The site on this YlxR domain-containing protein poses an awkward chemical problem. Its helices and strands offer only small hydrophobic patches, scattered among glutamines and charges of both signs. A binder has to cover the greasy parts without stranding the polar groups beside them.

The target sequence: MPDARPTTDTLPRHTPERSCVACRRKRPQVEFVRVTKQEGVWAVQLGKRSGRGAYVCSDSPACWQDKKLRRAFGAQAVQVAAQLLERQAPAS

The starting nanobody, numbered sequentially rather than by an antibody scheme: QVQLVESGGGLVQPGGRLRLSCAASGFTSSIKVMQWYRQSPGTERELVAAIIIRTGTTDYGDSVKGRFTISRDNAKTTVYLEMNSLKPEDTATYYCSAIAGLRIYWGRGTQVTVSS

A model of the two together, with the target as the first chain:
Amino acid sequence: MPDARPTTDTLPRHTPERSCVACRRKRPQVEFVRVTKQEGVWAVQLGKRSGRGAYVCSDSPACWQDKKLRRAFGAQAVQVAAQLLERQAPAS
Amino acid sequence: QVQLVESGGGLVQPGGRLRLSCAASGFTSSIKVMQWYRQSPGTERELVAAIIIRTGTTDYGDSVKGRFTISRDNAKTTVYLEMNSLKPEDTATYYCSAIAGLRIYWGRGTQVTVSS
């Protein structure tokens, strides 16, 4: 006997979309890498979600160019780009 | 065992010059980017300069463009910050950082004080 009863509290609200700060494409949040700012420093998020974040496509090397990231991160785009490239780098 | 060691800080008059150094050692992943940040008490860290180690490409915070120059020693994982035309607002603790793997590593900092 099925006894699951949906309520309005079970409506899908966990497929949020975000926009990439590099290419501006809107996609589900799971398709992004989250970049957070802590004490003035932007870095790819490695642990718990906290604080304000920006999103960059996780699967698009074109989005990891420092020039494309500069509007969002300023001169810190250089380190954010480096971290994004490291996530996709083959073991070598 | 990873270490970033800053040196070269000190007291200098407005309009003066300083050269900071940061020596990196003990890294098991290749260093991709090295940077200088600065911080005054009660403020967040501010990016000063960055260099991509492989290519030598540099970038600067807006407040230091044209006055500061970051460079590197190809034979060693050492970066430098040449600071010219120093102003009282440049007074801060200057921190070296390095990006290796997915992590950002930090030095202990060196104090720069610009005061007449």

In the starting model, the nanobody's framework lay against the target's Val41, Ala75 and Gln76, while its binding loops, the CDRs, reached along the helix from Val78 to Arg87. All structures and outcomes here were computed, not measured in experiments. Substitutions always refer to the binder.

## Mutant 1: two CDR3 positions

G101H/I104V was predicted to weaken the interaction. His101 gained a backbone hydrogen bond to the target's Glu86, which glycine had only brushed, but the shorter Val104 gave up isoleucine's packing on target Gln83. The binder's Lys32 also lost its salt bridge to Glu86, and such losses may have outweighed the gains.

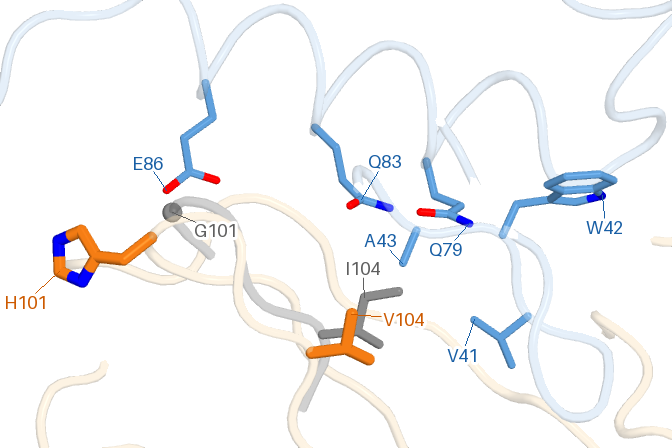
I104V and G101H near target Gln83 and Glu86, with old side chains in gray, new ones in orange and target residues in blue. Only one of the repeated predictions is pictured each time, with dashes for its possible hydrogen bonds; the text goes by what most predictions agree on, which may be fewer bonds.

## Mutant 2: tryptophan in CDR2

I52W/R103S underperformed the starting design in the predictions. Trp52 kept isoleucine's contact with the target's Val78 and spread onto Ala81, Ala82 and Leu85. In CDR3, Ser103 made no steady contact, where arginine had grazed target Leu46 and Gln83. The broader hydrophobic coverage looked attractive, so the contacts do not readily explain the result.

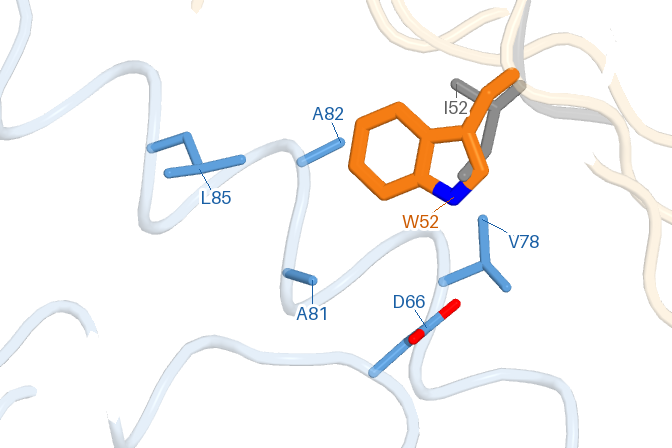
I52W beside target Val78, Ala81, Ala82 and Leu85.

## Mutant 3: an amide and two aromatics

G101Y/R103W in CDR3, with D59Q in CDR2, was dropped for weaker predicted binding. Gln59 hydrogen-bonded to the backbone of target Val78, but a neutral amide could not keep aspartate's salt bridge with target Arg70. Neither aromatic ring found a firm contact to compensate.

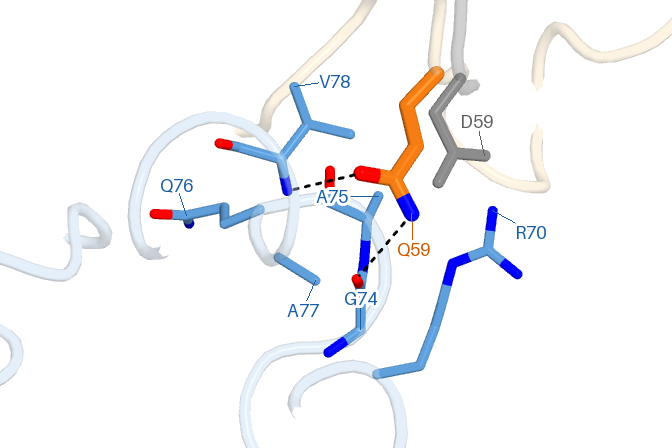
D59Q near target Arg70, Ala75 and Val78.

## Mutant 4: an acid in CDR1

The modelled interaction suffered badly with V33I/Q35E/G101N, and no reliable binding pose emerged. In CDR1, Val33 had rested on the target's Val78, and Gln35 had hydrogen-bonded to target Gln79. Burying a charged glutamate there could be costly, though the other substitutions may have contributed.

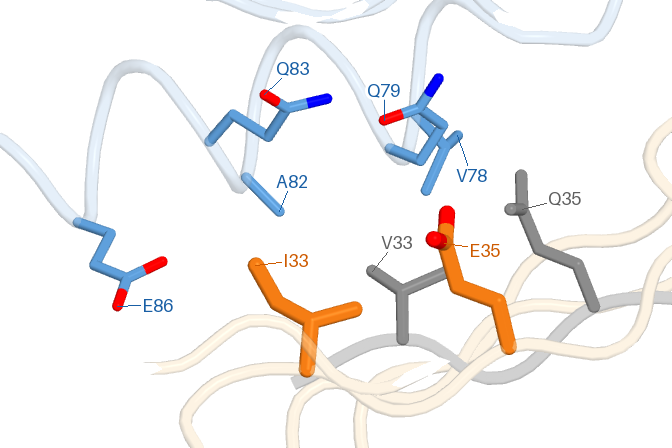
V33I and Q35E near target Val78, Gln79 and Ala82.

## Mutant 5: redistributing bulk

V33S/I99G/I104F ranked far below the starting design in the predictions, with its placement uncertain. The binder's Val33, Ile99 and Ile104 had covered target Val78, Gln79 and Gln83, respectively. Serine and glycine removed hydrophobic bulk, and glycine may have loosened CDR3, but the phenylalanine's effect could not be separated out.

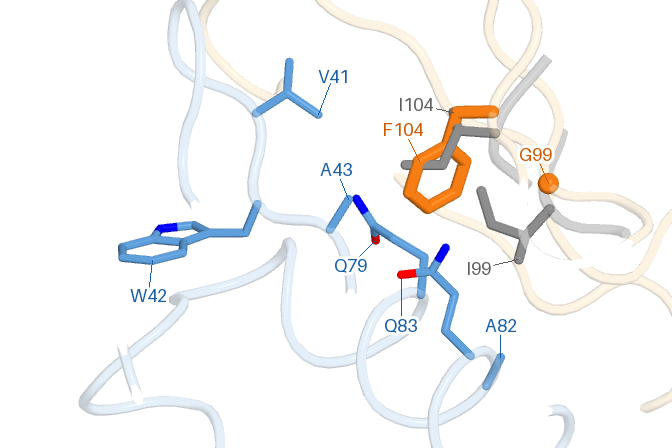
I104F and I99G near target Val41, Gln79 and Gln83.

## Mutant 6: glutamine in CDR3

V33I/L102Q was expected to bind less well and was set aside. Leu102 had nestled against the target's Leu46, Glu86 and Arg87, whose long side chains offer greasy stems as well as charged tips. Polar Gln102 only skimmed Leu46. Ile33 shifted from target Val78 to Gln79 and Ala82, and the binder's hydrogen bonds to Gln79 and salt bridge to Glu86 disappeared.

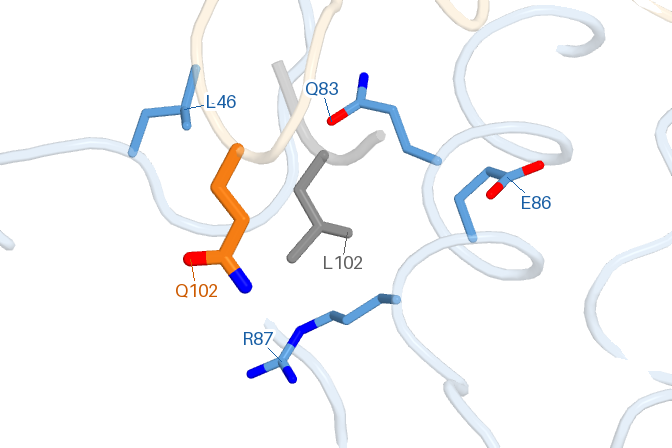
L102Q among target Leu46, Gln83, Glu86 and Arg87.

## Mutant 7: moving charges

Q35K/D59S/G101N hurt the predicted interaction severely and left no trustworthy pose. Lysine put a charge where the binder's Gln35 had met neutral target Gln79, while serine removed the acid that had paired with target Arg70. Either change could plausibly have unsettled the interface.

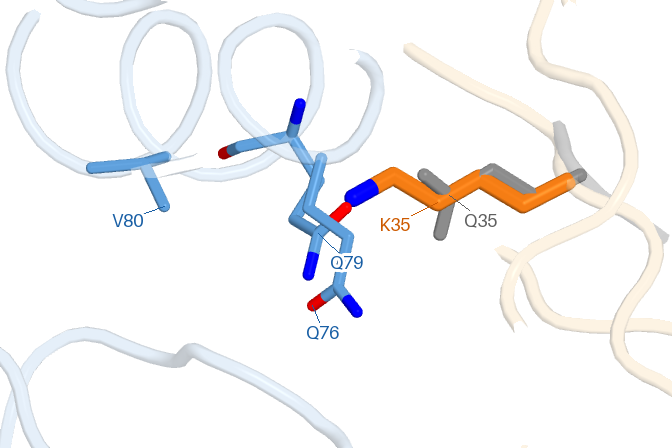
Q35K near target Gln76, Gln79 and Val80, with the mutant laid onto the earlier design's pose.

## Mutant 8: serine, valine and asparagine

V33S/I99V/G101N fell far short of the starting design in the calculations. Without a dependable pose, only the old contacts offered clues. The binder's Val33 and Ile99 had covered adjacent target residues, Val78 and Gln79, and trimming both may have left that part of the helix poorly packed.

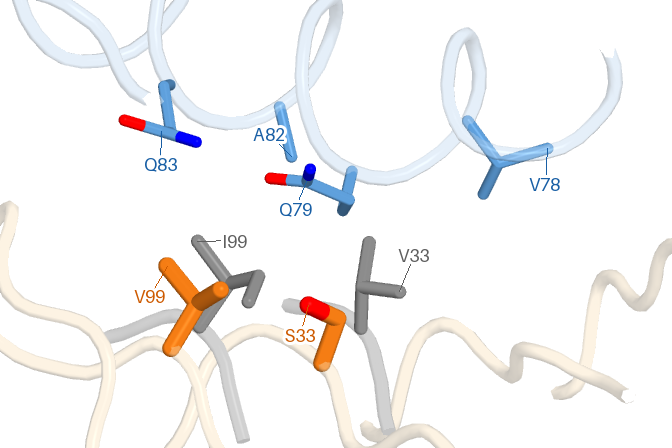
I99V and V33S near target Val78, Gln79, Ala82 and Gln83.

## Mutant 9: neighbours in CDR3

R103H/I104V was discarded, with much weaker predicted binding and no convincing pose. Arg103 had hardly engaged the target, though it might have supported the loop's shape. Ile104 had packed on target Gln83, a contact that valine had already failed to keep in mutant 1.

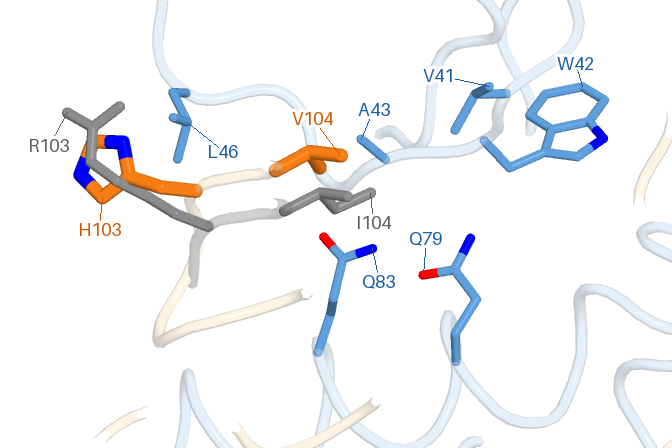
I104V and R103H near target Ala43, Leu46 and Gln83.

## Mutant 10: an aromatic in each loop

With K32F/D59W/L102W, the computed interaction deteriorated sharply and the nanobody could not be placed reliably. The binder's Lys32 and Asp59 had formed salt bridges with target Glu86 and Arg70, which aromatic rings cannot reproduce. Tryptophan may also have been too bulky for leucine's niche beside target Leu46.

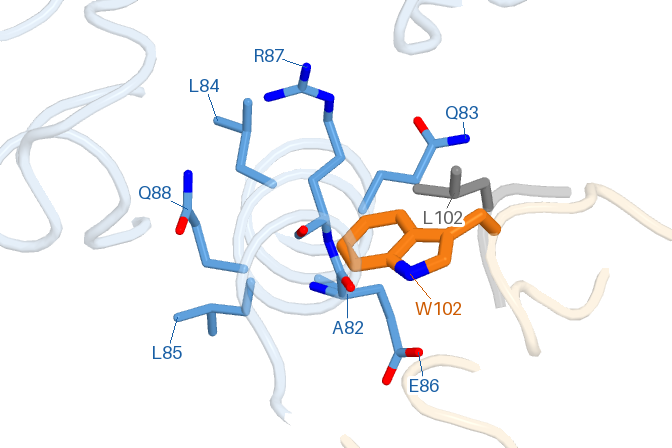
L102W near target Gln83, Glu86 and Arg87, overlaid on the earlier design's pose.

## Mutant 11: shifting a lysine

K32Q/V33K/L102F trailed the starting design by a wide predicted margin, without a credible pose. Moving the positive charge one step along CDR1 took it from a complementary partner, target Glu86, to a position that had faced hydrophobic target Val78. Phenylalanine also replaced the well-packed Leu102, so the cause remained ambiguous.

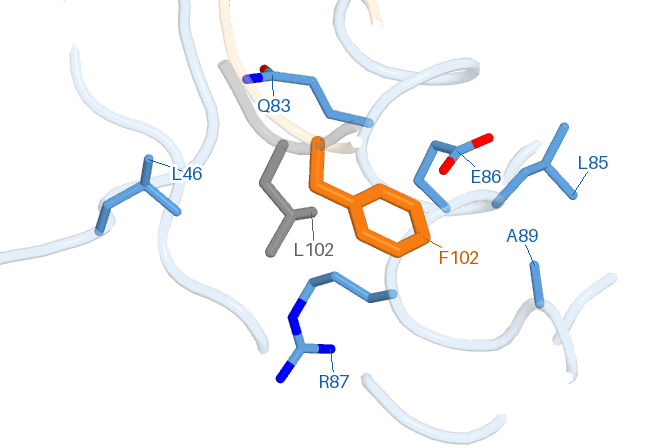
L102F near target Leu46, Glu86 and Arg87, superimposed on the earlier design's pose.

## Mutant 12: two serines

Q35S/T57S was predicted to bind better and became the best design so far. Ser35 only grazed the target's Gln79, giving up glutamine's hydrogen bond, and CDR2 position 57 made no steady contact before or after. The binder's Ile99 did gain packing on target Gln83. A subtle resettling might have helped, but the contacts offer no clear explanation.

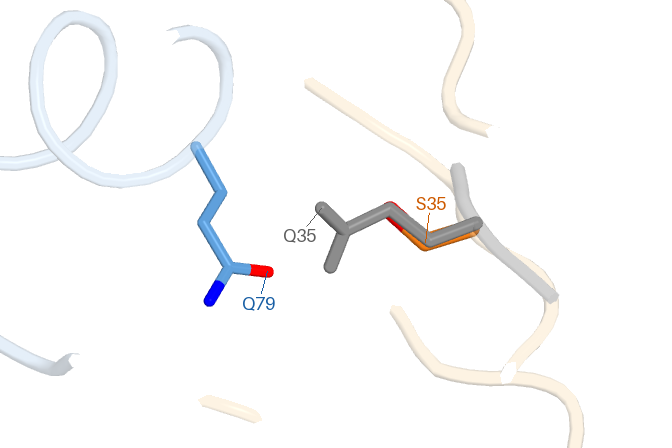
Q35S beside target Gln79.

## Mutant 13: serine at 33, asparagine at 101

Adding V33S/G101N to mutant 12 made the modelled interaction much worse, and no pose was dependable. Gly101 had barely reached target Glu86, whereas Val33 had supplied hydrophobic contact with target Val78. Every mutant carrying Ser33 had fared very poorly, hinting that a small polar group does not suit this spot, although V33S never appeared alone.

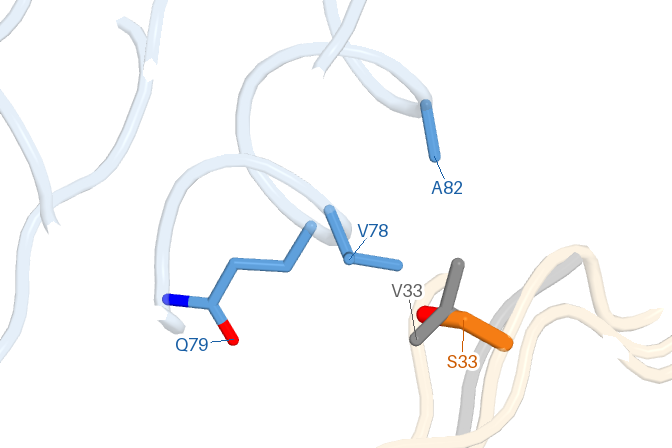
V33S near target Val78, Gln79 and Ala82, with the mutant placed on the earlier design's pose.

## Mutant 14: two amides and a ring

S35Q/G101N/I104F outperformed mutant 12 in the predictions and was carried forward, with Ser57 retained. In mutant 12, Ile104 had only loosely touched its surroundings. The larger Phe104 packed on the target's Val41, Ala43 and Gln83, apparently filling the space between strand and helix. Asn101 gained a backbone hydrogen bond to target Glu86, and the binder's Leu102 switched its own from Gln83 to Glu86.

The restored Gln35 still only brushed target Gln79, and the binder's Val33 slipped off target Val78. The tighter CDR3 fit probably explains the gain, though no single substitution can be credited. Asn101 and Phe104 had each appeared in poorly ranked mutants, so their value seems to depend on the accompanying residues.

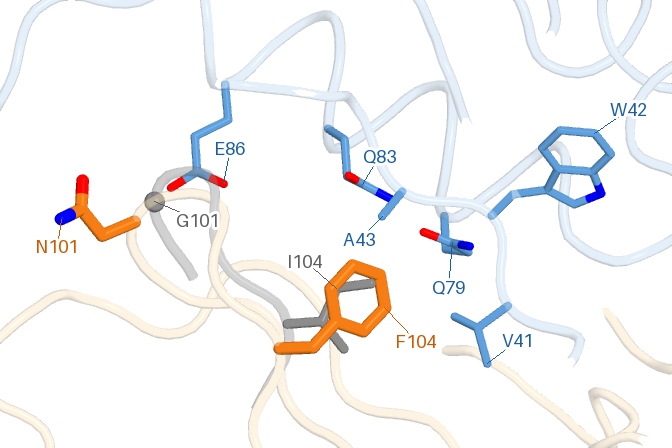
I104F and G101N near target Val41, Ala43, Gln83 and Glu86.

## Mutant 15: a charge reversal

K32E/D59L/L102W was dropped, as it was predicted to bind far worse than mutant 14 and gave no reliable pose. Glu32 put an acid where lysine had paired with target Glu86, inviting repulsion. Leu59 could not maintain the salt bridge to target Arg70, and tryptophan again replaced the snugly fitted Leu102.

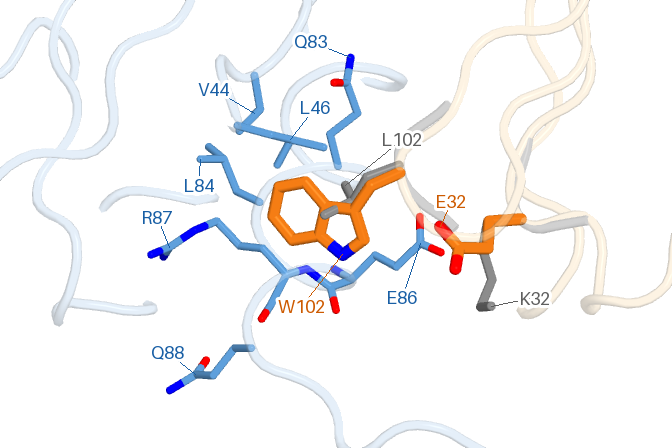
L102W and K32E near target Leu46, Glu86 and Arg87, laid onto the earlier design's pose.

## Mutant 16: branched side chains

The predicted interaction suffered heavily when L102I/F104V was applied to mutant 14, leaving the pose uncertain. Both replacements were hydrophobic, which suggests that size and shape mattered. Valine has much less reach than the ring that had spanned target Val41, Ala43 and Gln83. Isoleucine branches closer to the backbone than leucine and may have fitted poorly against target Leu46.

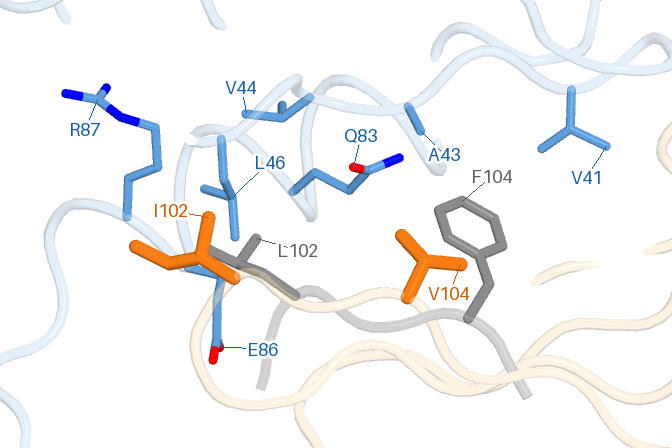
L102I and F104V near target Val41, Ala43, Leu46 and Gln83.

## Mutant 17: changes in CDR1 and CDR3

V33N/N101R/L102F came out far behind mutant 14 in the calculations, without a convincing pose. Val33 had by then been only lightly engaged, but the binder's Asn101 and Leu102 had both made backbone hydrogen bonds to target Glu86. Arginine might seem a natural partner for that acid, yet enlarging both neighbours may have disturbed the loop's fit.

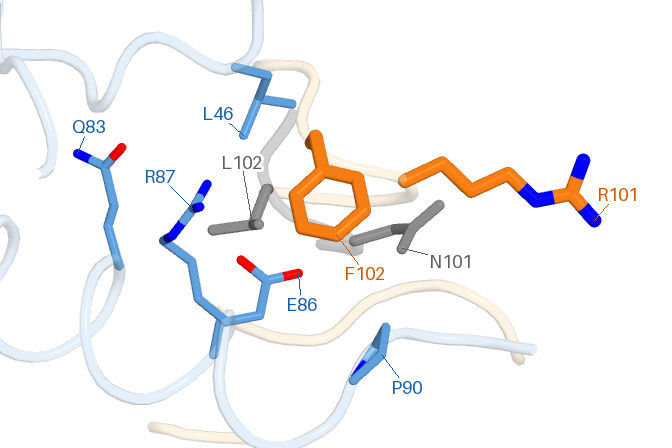
L102F and N101R near target Leu46, Glu86 and Arg87.

## What this target wants

The best design overall was mutant 14, which differed from the start by T57S/G101N/I104F. It had a confidently modelled interface and ranked far above the starting nanobody in predicted binding.

Its sequence: QVQLVESGGGLVQPGGRLRLSCAASGFTSSIKVMQWYRQSPGTERELVAAIIIRTGSTDYGDSVKGRFTISRDNAKTTVYLEMNSLKPEDTATYYCSAIANLRFYWGRGTQVTVSS

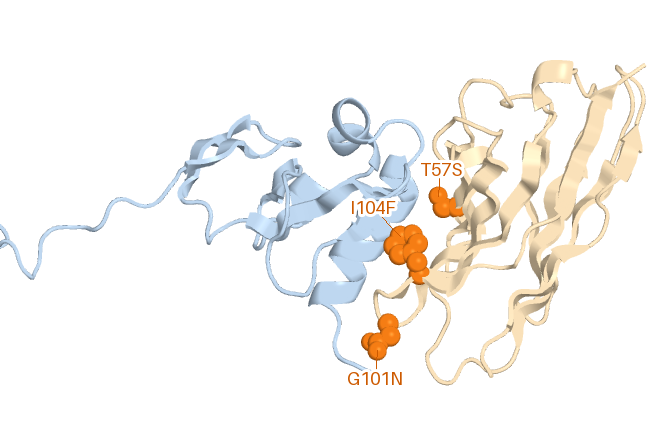
The whole final complex, with the target in pale blue, the binder in pale orange and side chains that differ from the start as orange spheres.

The predictions favor a closely fitted, largely hydrophobic CDR3. That means leucine at 102 against the target's Leu46 and the stems of Glu86 and Arg87, phenylalanine at 104 across target Val41, Ala43 and Gln83, and isoleucine at 99 over target Gln79 and Gln83. Asparagine suited position 101 in this combination, contributing a backbone hydrogen bond to target Glu86.

Around that core, the models favor complementary charges, with binder Lys32, Glu44 and Asp59 pairing with target Glu86, Lys37 and Arg70, respectively. Ile52 in CDR2 covered target Val78. The framework, never varied, supplied packing from Tyr37, Leu47 and Trp106 around target Val41, Ala75 and Gln76, plus a backbone hydrogen bond from Arg45 to target Glu39.

The predictions argue against replacing Leu102, removing the charges at 32 and 59, shrinking 99 or 104, making 33 polar or charging 35. Because substitutions always came in groups, these are tendencies rather than isolated effects. Extra bulk alone was no advantage: the predictions favor side chains that fill an available space while preserving the charge pairs around it.